How can a small helical protein cover a surface of aliphatic and aromatic side chains while also accommodating an arginine and an aspartate? That was the problem posed by this largely helical site on an Abi family protein from Massilia timonae. All structures here were computed, and each change in binding reflects a model's assessment of the predicted interface, not a measurement.

Target sequence: MSAPVLESWLHSLNNLRNACAHHGRIWNRSLPFDPQSHPRYSAHFAHPSRFYSRAAVIRIMTTAIDGNPFFSDGLRYLFHSYPMINPAQMGFGQGWDRDQLWV

Starting minibinder, 88 residues: MSRNERLFRVLEGYIESQPPERRERLRRILEEVRRRPGSPSEEARRFMELAVEEAVRRRDPPAILVNLVGYVLVLLLAGLVEREEEES

Backbone model:
Amino acid sequence: MSAPVLESWLHSLNNLRNACAHHGRIWNRSLPFDPQSHPRYSAHFAHPSRFYSRAAVIRIMTTAIDGNPFFSDGLRYLFHSYPMINPAQMGFGQGWDRDQLWV
Amino acid sequence: MSRNERLFRVLEGYIESQPPERRERLRRILEEVRRRPGSPSEEARRFMELAVEEAVRRRDPPAILVNLVGYVLVLLLAGLVEREEEES
């Protein structure tokens, strides 16, 4: 992973944490500090201002450190338990959790 | 083994980034985790899992999401702290 891409990703994730802490309901909002795309994962950056691109960055980085499924399981729980939250509006594609990135 | 001060700074930073109401809940959770010391990664995992579970019990979707994102960031930082200690 190139250093500029990694720096972009860490900056975007830190801003995501701040946004979540202060705004509460961020699922339908455009988010600042778009993560830089990476050629290997470009399909996951199709909507770079939405939550999903940051979720993909989180998954890529956590897979490199350890493969704990807690994040993906938590997202599934959230979408299942709160149907008013629309994953598509957050940038999630249909069957996102069956993509190779998430298995 | 002695408590890792760098981990404490990570967890305190997370708590301080939250609105005041969430801080109180998170501090209670941190106190619970500190009663059973472990490695930086183990304590960070327990803290964030309890934070997510508490938000689930309160049926608070924004807090669930905040703590899910925080879970990953905190575990990444705690893992770096643990590796630096082992390499020192």
């Amino acid at each position: 992973m190139s250093a500029p891409v990694l720096e972009s990703w860490l900056h975007s994730l830190n801003n995501l944490r701040n946004a979540c802490a202060h705004h509460g309901r961020i699922w339908n909002r455009s988010l600042p500090f778009d993560p830089q795309s990476h050629p290997r994962y470009s399909a996951h950056f199709a909507h770079p201002s939405r939550f999903y691109s940051r979720a993909a960055v989180i998954r890529i980085m956590t897979t490199a450190i350890d493969g704990n499924p807690f994040f993906s399981d938590g997202l599934r729980y959230l979408f299942h338990s709160y149907p008013m939250i629309n994953p598509a509006q957050m940038g999630f594609g249909q069957g996102w959790d069956r993509d190779q990135l998430w298995v | 083994m002695s408590r890792n001060e760098r981990l404490f700074r990570v967890l305190e930073g997370y708590i301080e980034s939250q609105p005041p109401e969430r801080r109180e809940r998170l501090r209670r959770i941190l106190e619970e985790v500190r009663r059973r010391p472990g490695s930086p990664s183990e304590e960070a995992r327990r803290f964030m899992e309890l934070a997510v579970e508490e938000a689930v019990r309160r049926r608070d979707p924004p807090a669930i999401l905040v703590n899910l994102v925080g879970y990953v960031l905190v575990l990444l930082l705690a893992g770096l702290v643990e590796r630096e200690e082992e390499e020192s």

The starting design was the first incumbent, meaning the best design so far, from which each variant was made. All mutations were in the binder, and target residues are always identified as such.

Variant 1 combined Q18V, P19K and I64E. Loop residues Q18 and P19 had only grazed target A21, while I64 in helix 4 lay against target L78. Computed binding fell sharply, and the model could not place the binder reliably. A carboxylate beside leucine was a plausible cause, though the loop mutations may have contributed.

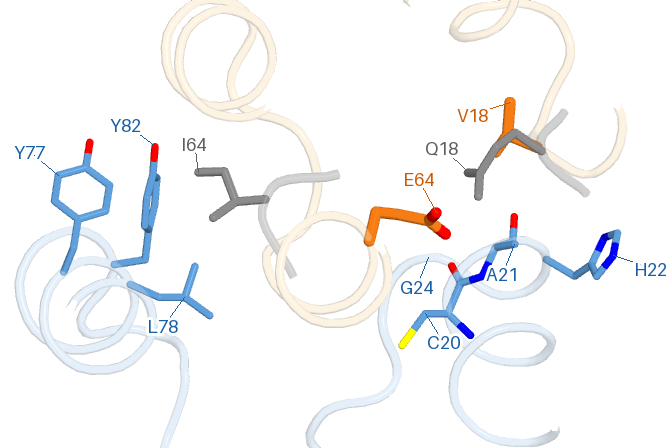
I64E and Q18V overlaid on the earlier pose, with old side chains gray, new ones orange, and target residues including A21 and L78 blue. Only one of the repeated predictions is pictured each time, with dashes for its possible hydrogen bonds; a bond that most other predictions lack is treated as absent in the text.

Variant 2 paired E49Q with P61A. E49 in helix 3 had touched target F70, and P61 in helix 4 had rested on target W27 and Y82. The pair was predicted to destabilize the complex strongly, leaving no dependable binding geometry. Losing proline's fit against the aromatic rings may have mattered, but the two effects were not separated.

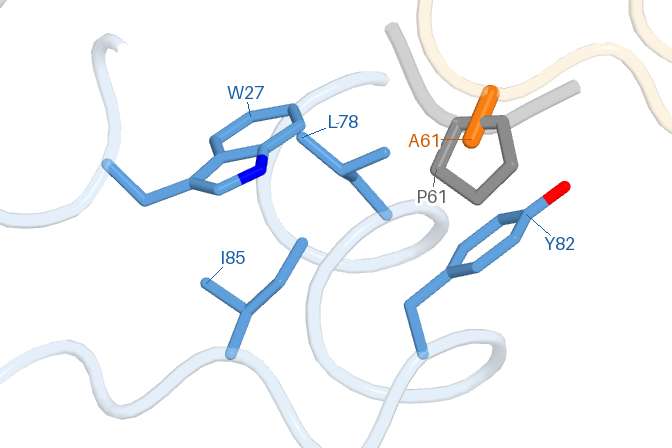
P61A near target W27 and Y82.

Variant 3, V52M, lengthened a helix 3 side chain that sat against target F70. It was computed to be unfavorable. The binder's placement became uncertain, so a poor fit of methionine beside the ring remained a guess.

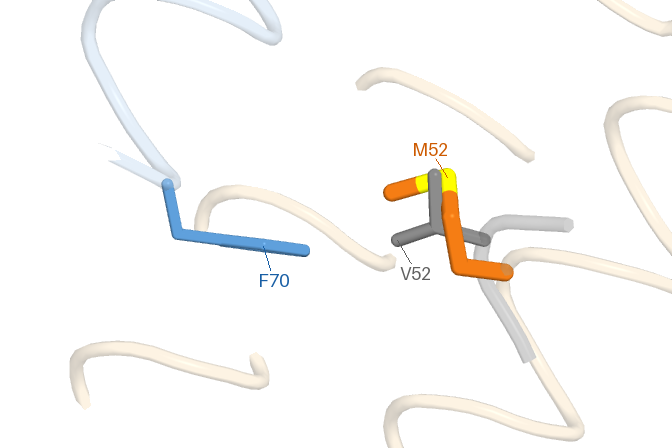
V52M beside target F70.

Variant 4, R45V, replaced the helix 3 arginine that formed a salt bridge with target D66. Computed binding went down, and no reliable arrangement emerged. Valine cannot pair with a carboxylate, which probably accounted for the loss.

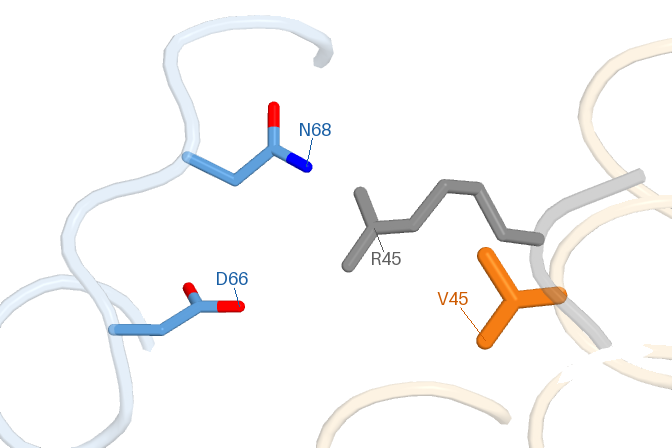
R45V with target D66 and N68.

Variant 5 carried L65R and V66L in helix 4. L65 had nestled among target I26, W27 and F51, and V66 had met target C20 and A21. The combination was computed to be highly unfavorable, with no trustworthy contacts to inspect. Charge in a nonpolar pocket was the likelier problem, although extra bulk at binder position 66 could not be excluded.

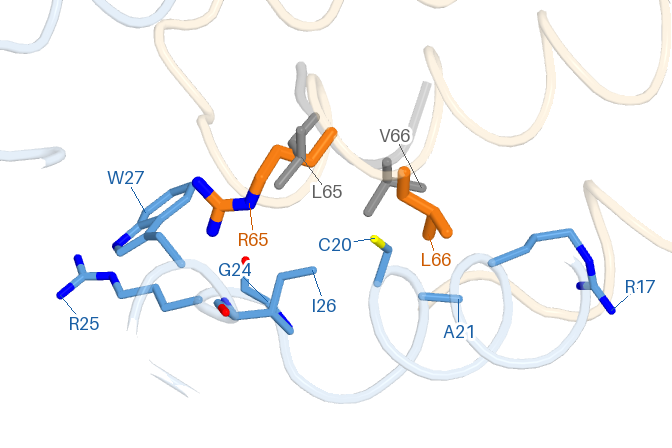
L65R and V66L overlaid on the earlier pose, near target C20, A21, I26 and W27.

Variant 6, Y71K, exchanged a helix 4 tyrosine that leaned on target F70. Computed binding dropped steeply, and the docking was uncertain. Flexible, charged lysine was presumably a poor substitute for contact between two rings.

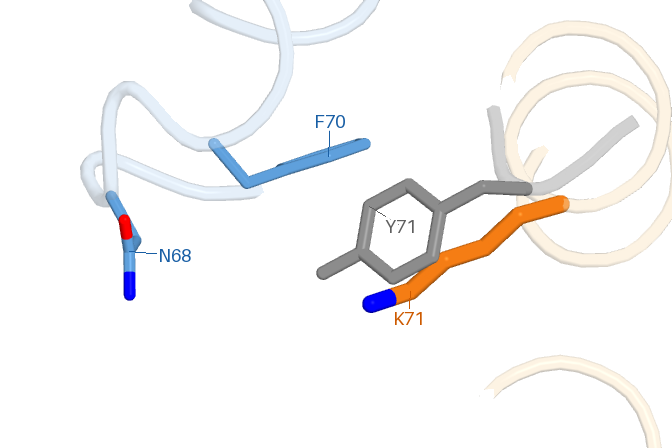
Y71K near target N68 and F70.

Variant 7, Y71L, put an aliphatic residue in place of that same partner of target F70. It was predicted to destabilize the complex greatly, again without a credible pose. Together, the two substitutions suggested that hydrophobicity was insufficient here, and that tyrosine's ring or hydroxyl mattered.

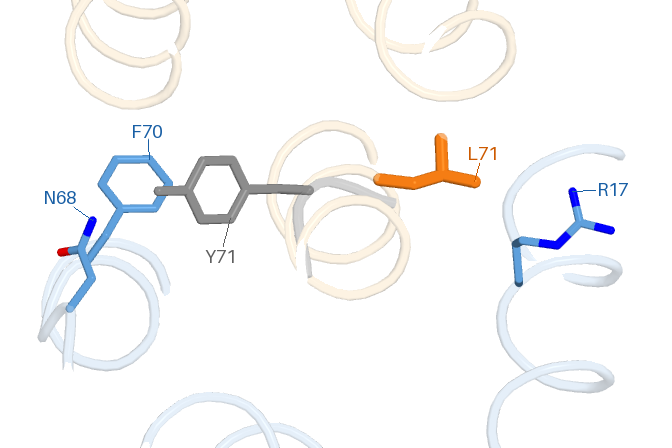
Y71L with target R17, N68 and F70.

Variant 8, P61E, altered the proline lying against target W27 and Y82. It was computed to be very unfavorable, and the interface could not be modelled with confidence. Glutamate probably suited these aromatic neighbors poorly, and it also lacks proline's backbone restraint.

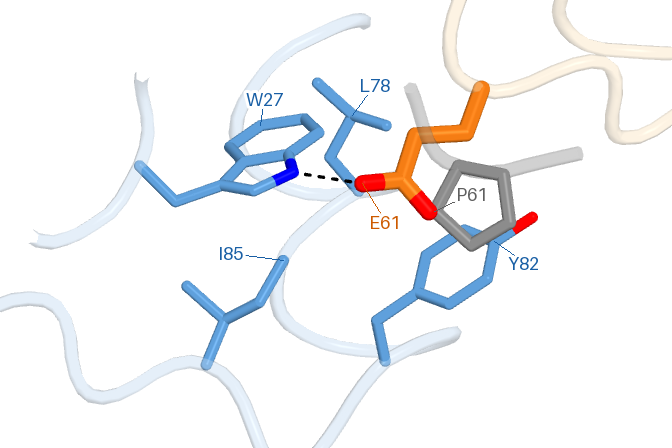
P61E among target W27, L78 and Y82.

Variant 9 introduced L68M, L73W and L76W along helix 4. L68 had contacted target F70, F71 and G74; L73, target L13 and R17; and L76, target M61 and I65. Computed binding declined, and the binder had no well-defined position. Crowding was possible, but could not be assigned to any one mutation.

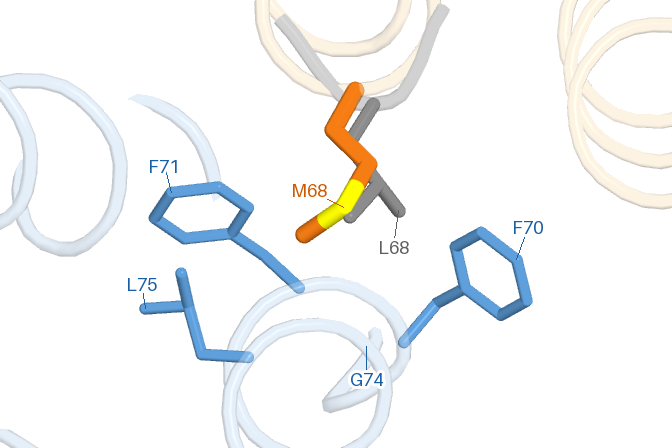
L68M with target F70, F71, G74 and L75.

Variant 10, L68A, shortened the leucine seated against target F70, F71 and G74. A large destabilization was predicted, with no reliable pose. A methyl group probably left too much of this nonpolar patch uncovered.

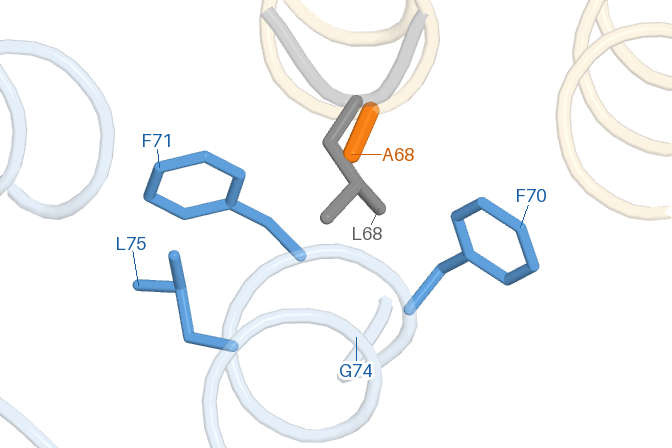
L68A overlaid on the earlier pose, beside target F70, F71 and G74.

Variant 11, V72A, trimmed a helix 4 residue that touched target I58 and T62. Computed binding rose sharply, and this variant became the incumbent. A72 retained target I58, while L68, V69 and L76 gained contacts with target L75, C20 and T62, respectively. Target R17 lost its packing with binder Y14 and its hydrogen bond to binder S17, and binder V66 left target A21. The branched valine may have kept the helix from settling into the site.

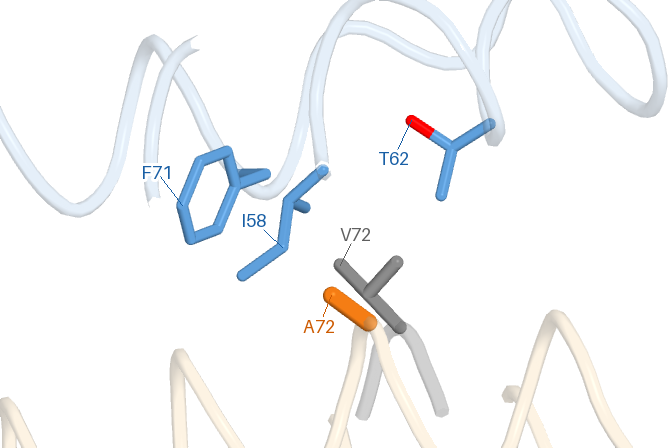
V72A near target I58, T62 and F71.

Variant 12 added L76Y, where leucine now lay against target M61 and T62. It was predicted to stabilize the complex and was carried forward. Y76 kept target M61 and reached target L10. Among other shifts, binder Y14 regained target R17, and binder V69 traded target C20 for target R17 and I58. The longer aromatic side chain seemed to cover surface beyond leucine's reach.

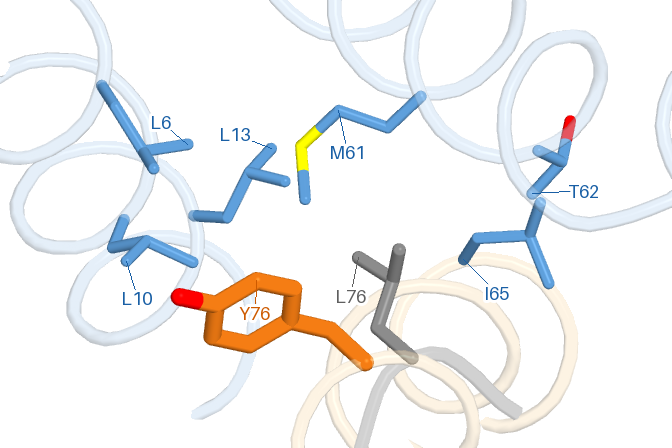
L76Y with target L6, L10 and M61.

Variant 13, S17L, changed a helix 1 serine that rested against target R17. It was computed to be strongly unfavorable. Leucine still touched that arginine, and helix 4 gained some contacts, but binder Y14 lost target R17, binder P19 lost target A21, and the salt bridge from binder R45 to target D66 disappeared. A larger, nonpolar neighbor for the arginine may have shifted the binder's seating.

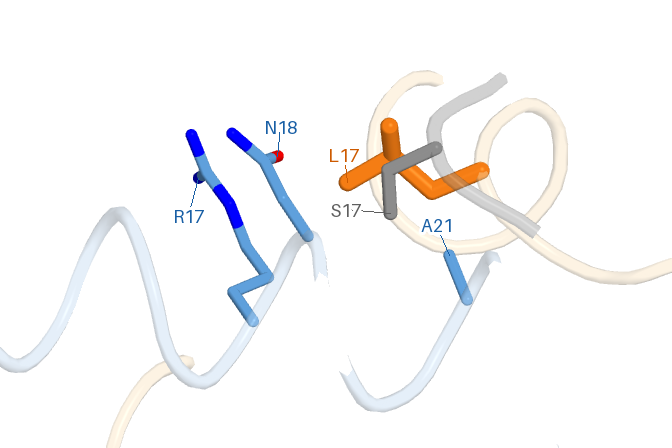
S17L beside target R17, N18 and A21.

Variant 14 combined S41V and M48F, at helix 3 positions that had made no consistent contact with the target. Computed binding went up, and both mutations joined the incumbent. V41 met target I65 and D66, and F48 lay against target F70. Elsewhere, binder S17 recovered its hydrogen bond to target R17. A broader packing surface probably helped, though neither mutation was tested alone.

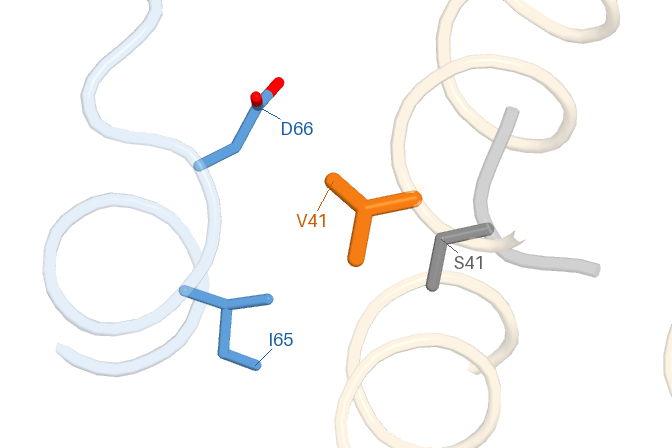
S41V with target I65 and D66.

Variant 15 brought together E49F, L65E and L73V. E49 had touched target F70; L65, target C20, I26, W27 and F51; and L73, target L13, N14 and R17. The set was predicted to destabilize the complex severely, and no convincing pose remained. Burying glutamate looked costly, echoing the variant containing L65R, but both results were confounded by accompanying mutations.

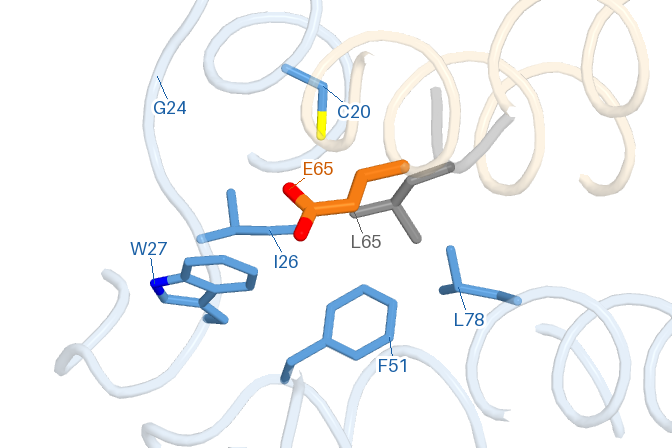
L65E among target C20, I26, W27 and F51.

Variant 16, Y14R, replaced the helix 1 tyrosine that lay against target R17. Computed binding fell a long way. The new arginine still contacted target R17, bringing positive charges close together, and binder P19 lost target A21. Electrostatic repulsion was the likely explanation.

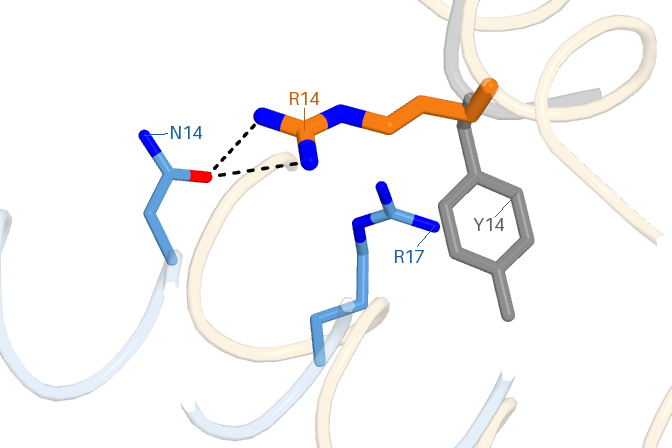
Y14R near target N14 and R17.

Variant 17, G79A, added a methyl group to a helix 4 glycine that only brushed target I65. Computed binding was essentially unchanged, so the incumbent stayed. Alanine made fuller contact with target I65, apparently too small a gain to register alone.

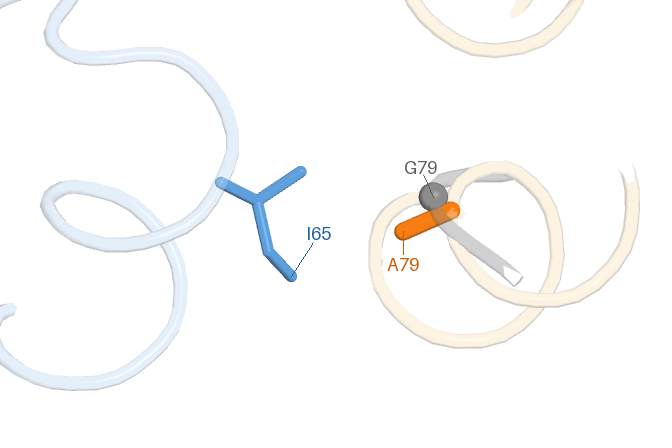
G79A beside target I65.

Variant 18 applied P61E to the current incumbent, where proline still met target W27 and Y82. It was again computed to be highly unfavorable, with the binder's position unresolved. The same result in two backgrounds suggested a local mismatch that gains elsewhere could not offset.

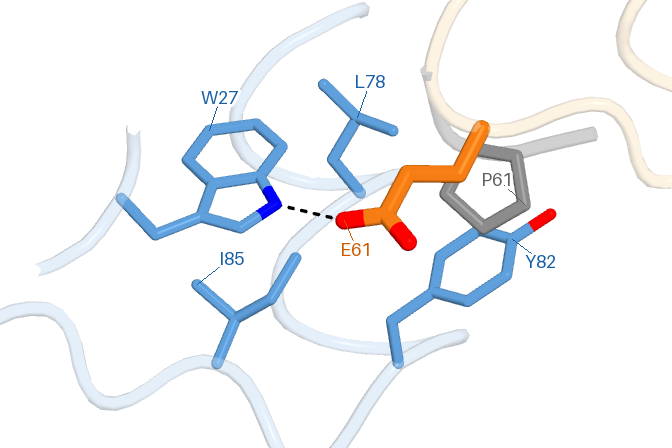
P61E with target W27, Y82 and I85.

Variant 19 combined R3A, Q18L and G79A. R3 in helix 1 had no persistent target contact, Q18 skimmed target R17 and A21, and G79 lightly touched target I65. The combination was computed to be favorable and became the incumbent. A79 settled against target I65, while A3 made no steady contact and L18 remained marginal. Binder S17 gained a backbone hydrogen bond to target R17, binder I64 gained target Y77, and binder P61 lost target W27. Since G79A alone had been neutral, one or both companions probably contributed, but their own contacts did not explain how.

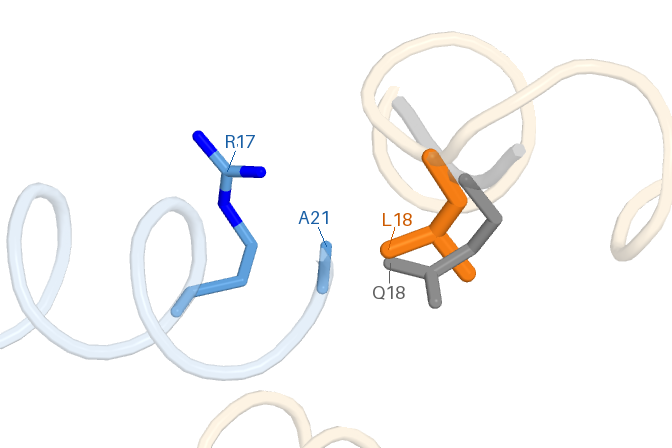
Q18L near target R17 and A21.

Variant 19 was the best design overall, with computed binding far above that of the start. It carried R3A, Q18L, S41V, M48F, V72A, L76Y and G79A.

Final sequence: MSANERLFRVLEGYIESLPPERRERLRRILEEVRRRPGSPVEEARRFFELAVEEAVRRRDPPAILVNLVGYALVLYLAALVEREEEES

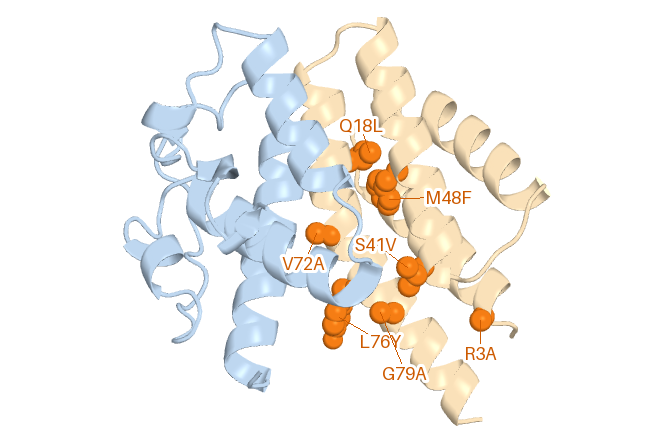
The whole final complex, with the target pale blue, the binder pale orange and side chains that differ from the start as orange spheres.

For this target, the predictions favored a mostly nonpolar face on binder helix 4, with size matched to each position. They favored keeping P61 beside target Y82, L68 against target F70 and F71, and Y71, which in the final model touched those same phenylalanines and hydrogen-bonded to target D66. Aliphatic I64, L65, V66, V69 and L73 also carried the interface, although none was mutated alone. Binder position 72 did much better with alanine than valine opposite target I58, whereas position 76 benefited from a tyrosine reaching target L6, L10 and M61.

Around that core, the predictions favored binder R45 paired with target D66, and V41 and F48 together extending helix 3 over target I65 and F70. Target R17 was best served by aromatic Y14 and small, polar S17 on the binder. The binder changes to avoid were arginine at 14, leucine at 17, valine at 45, methionine at 52, glutamate at 61, alanine at 68 and loss of the tyrosine at 71. Charge at binder positions 64 and 65 also appeared unfavorable in the predictions, though that evidence came only from combined mutations.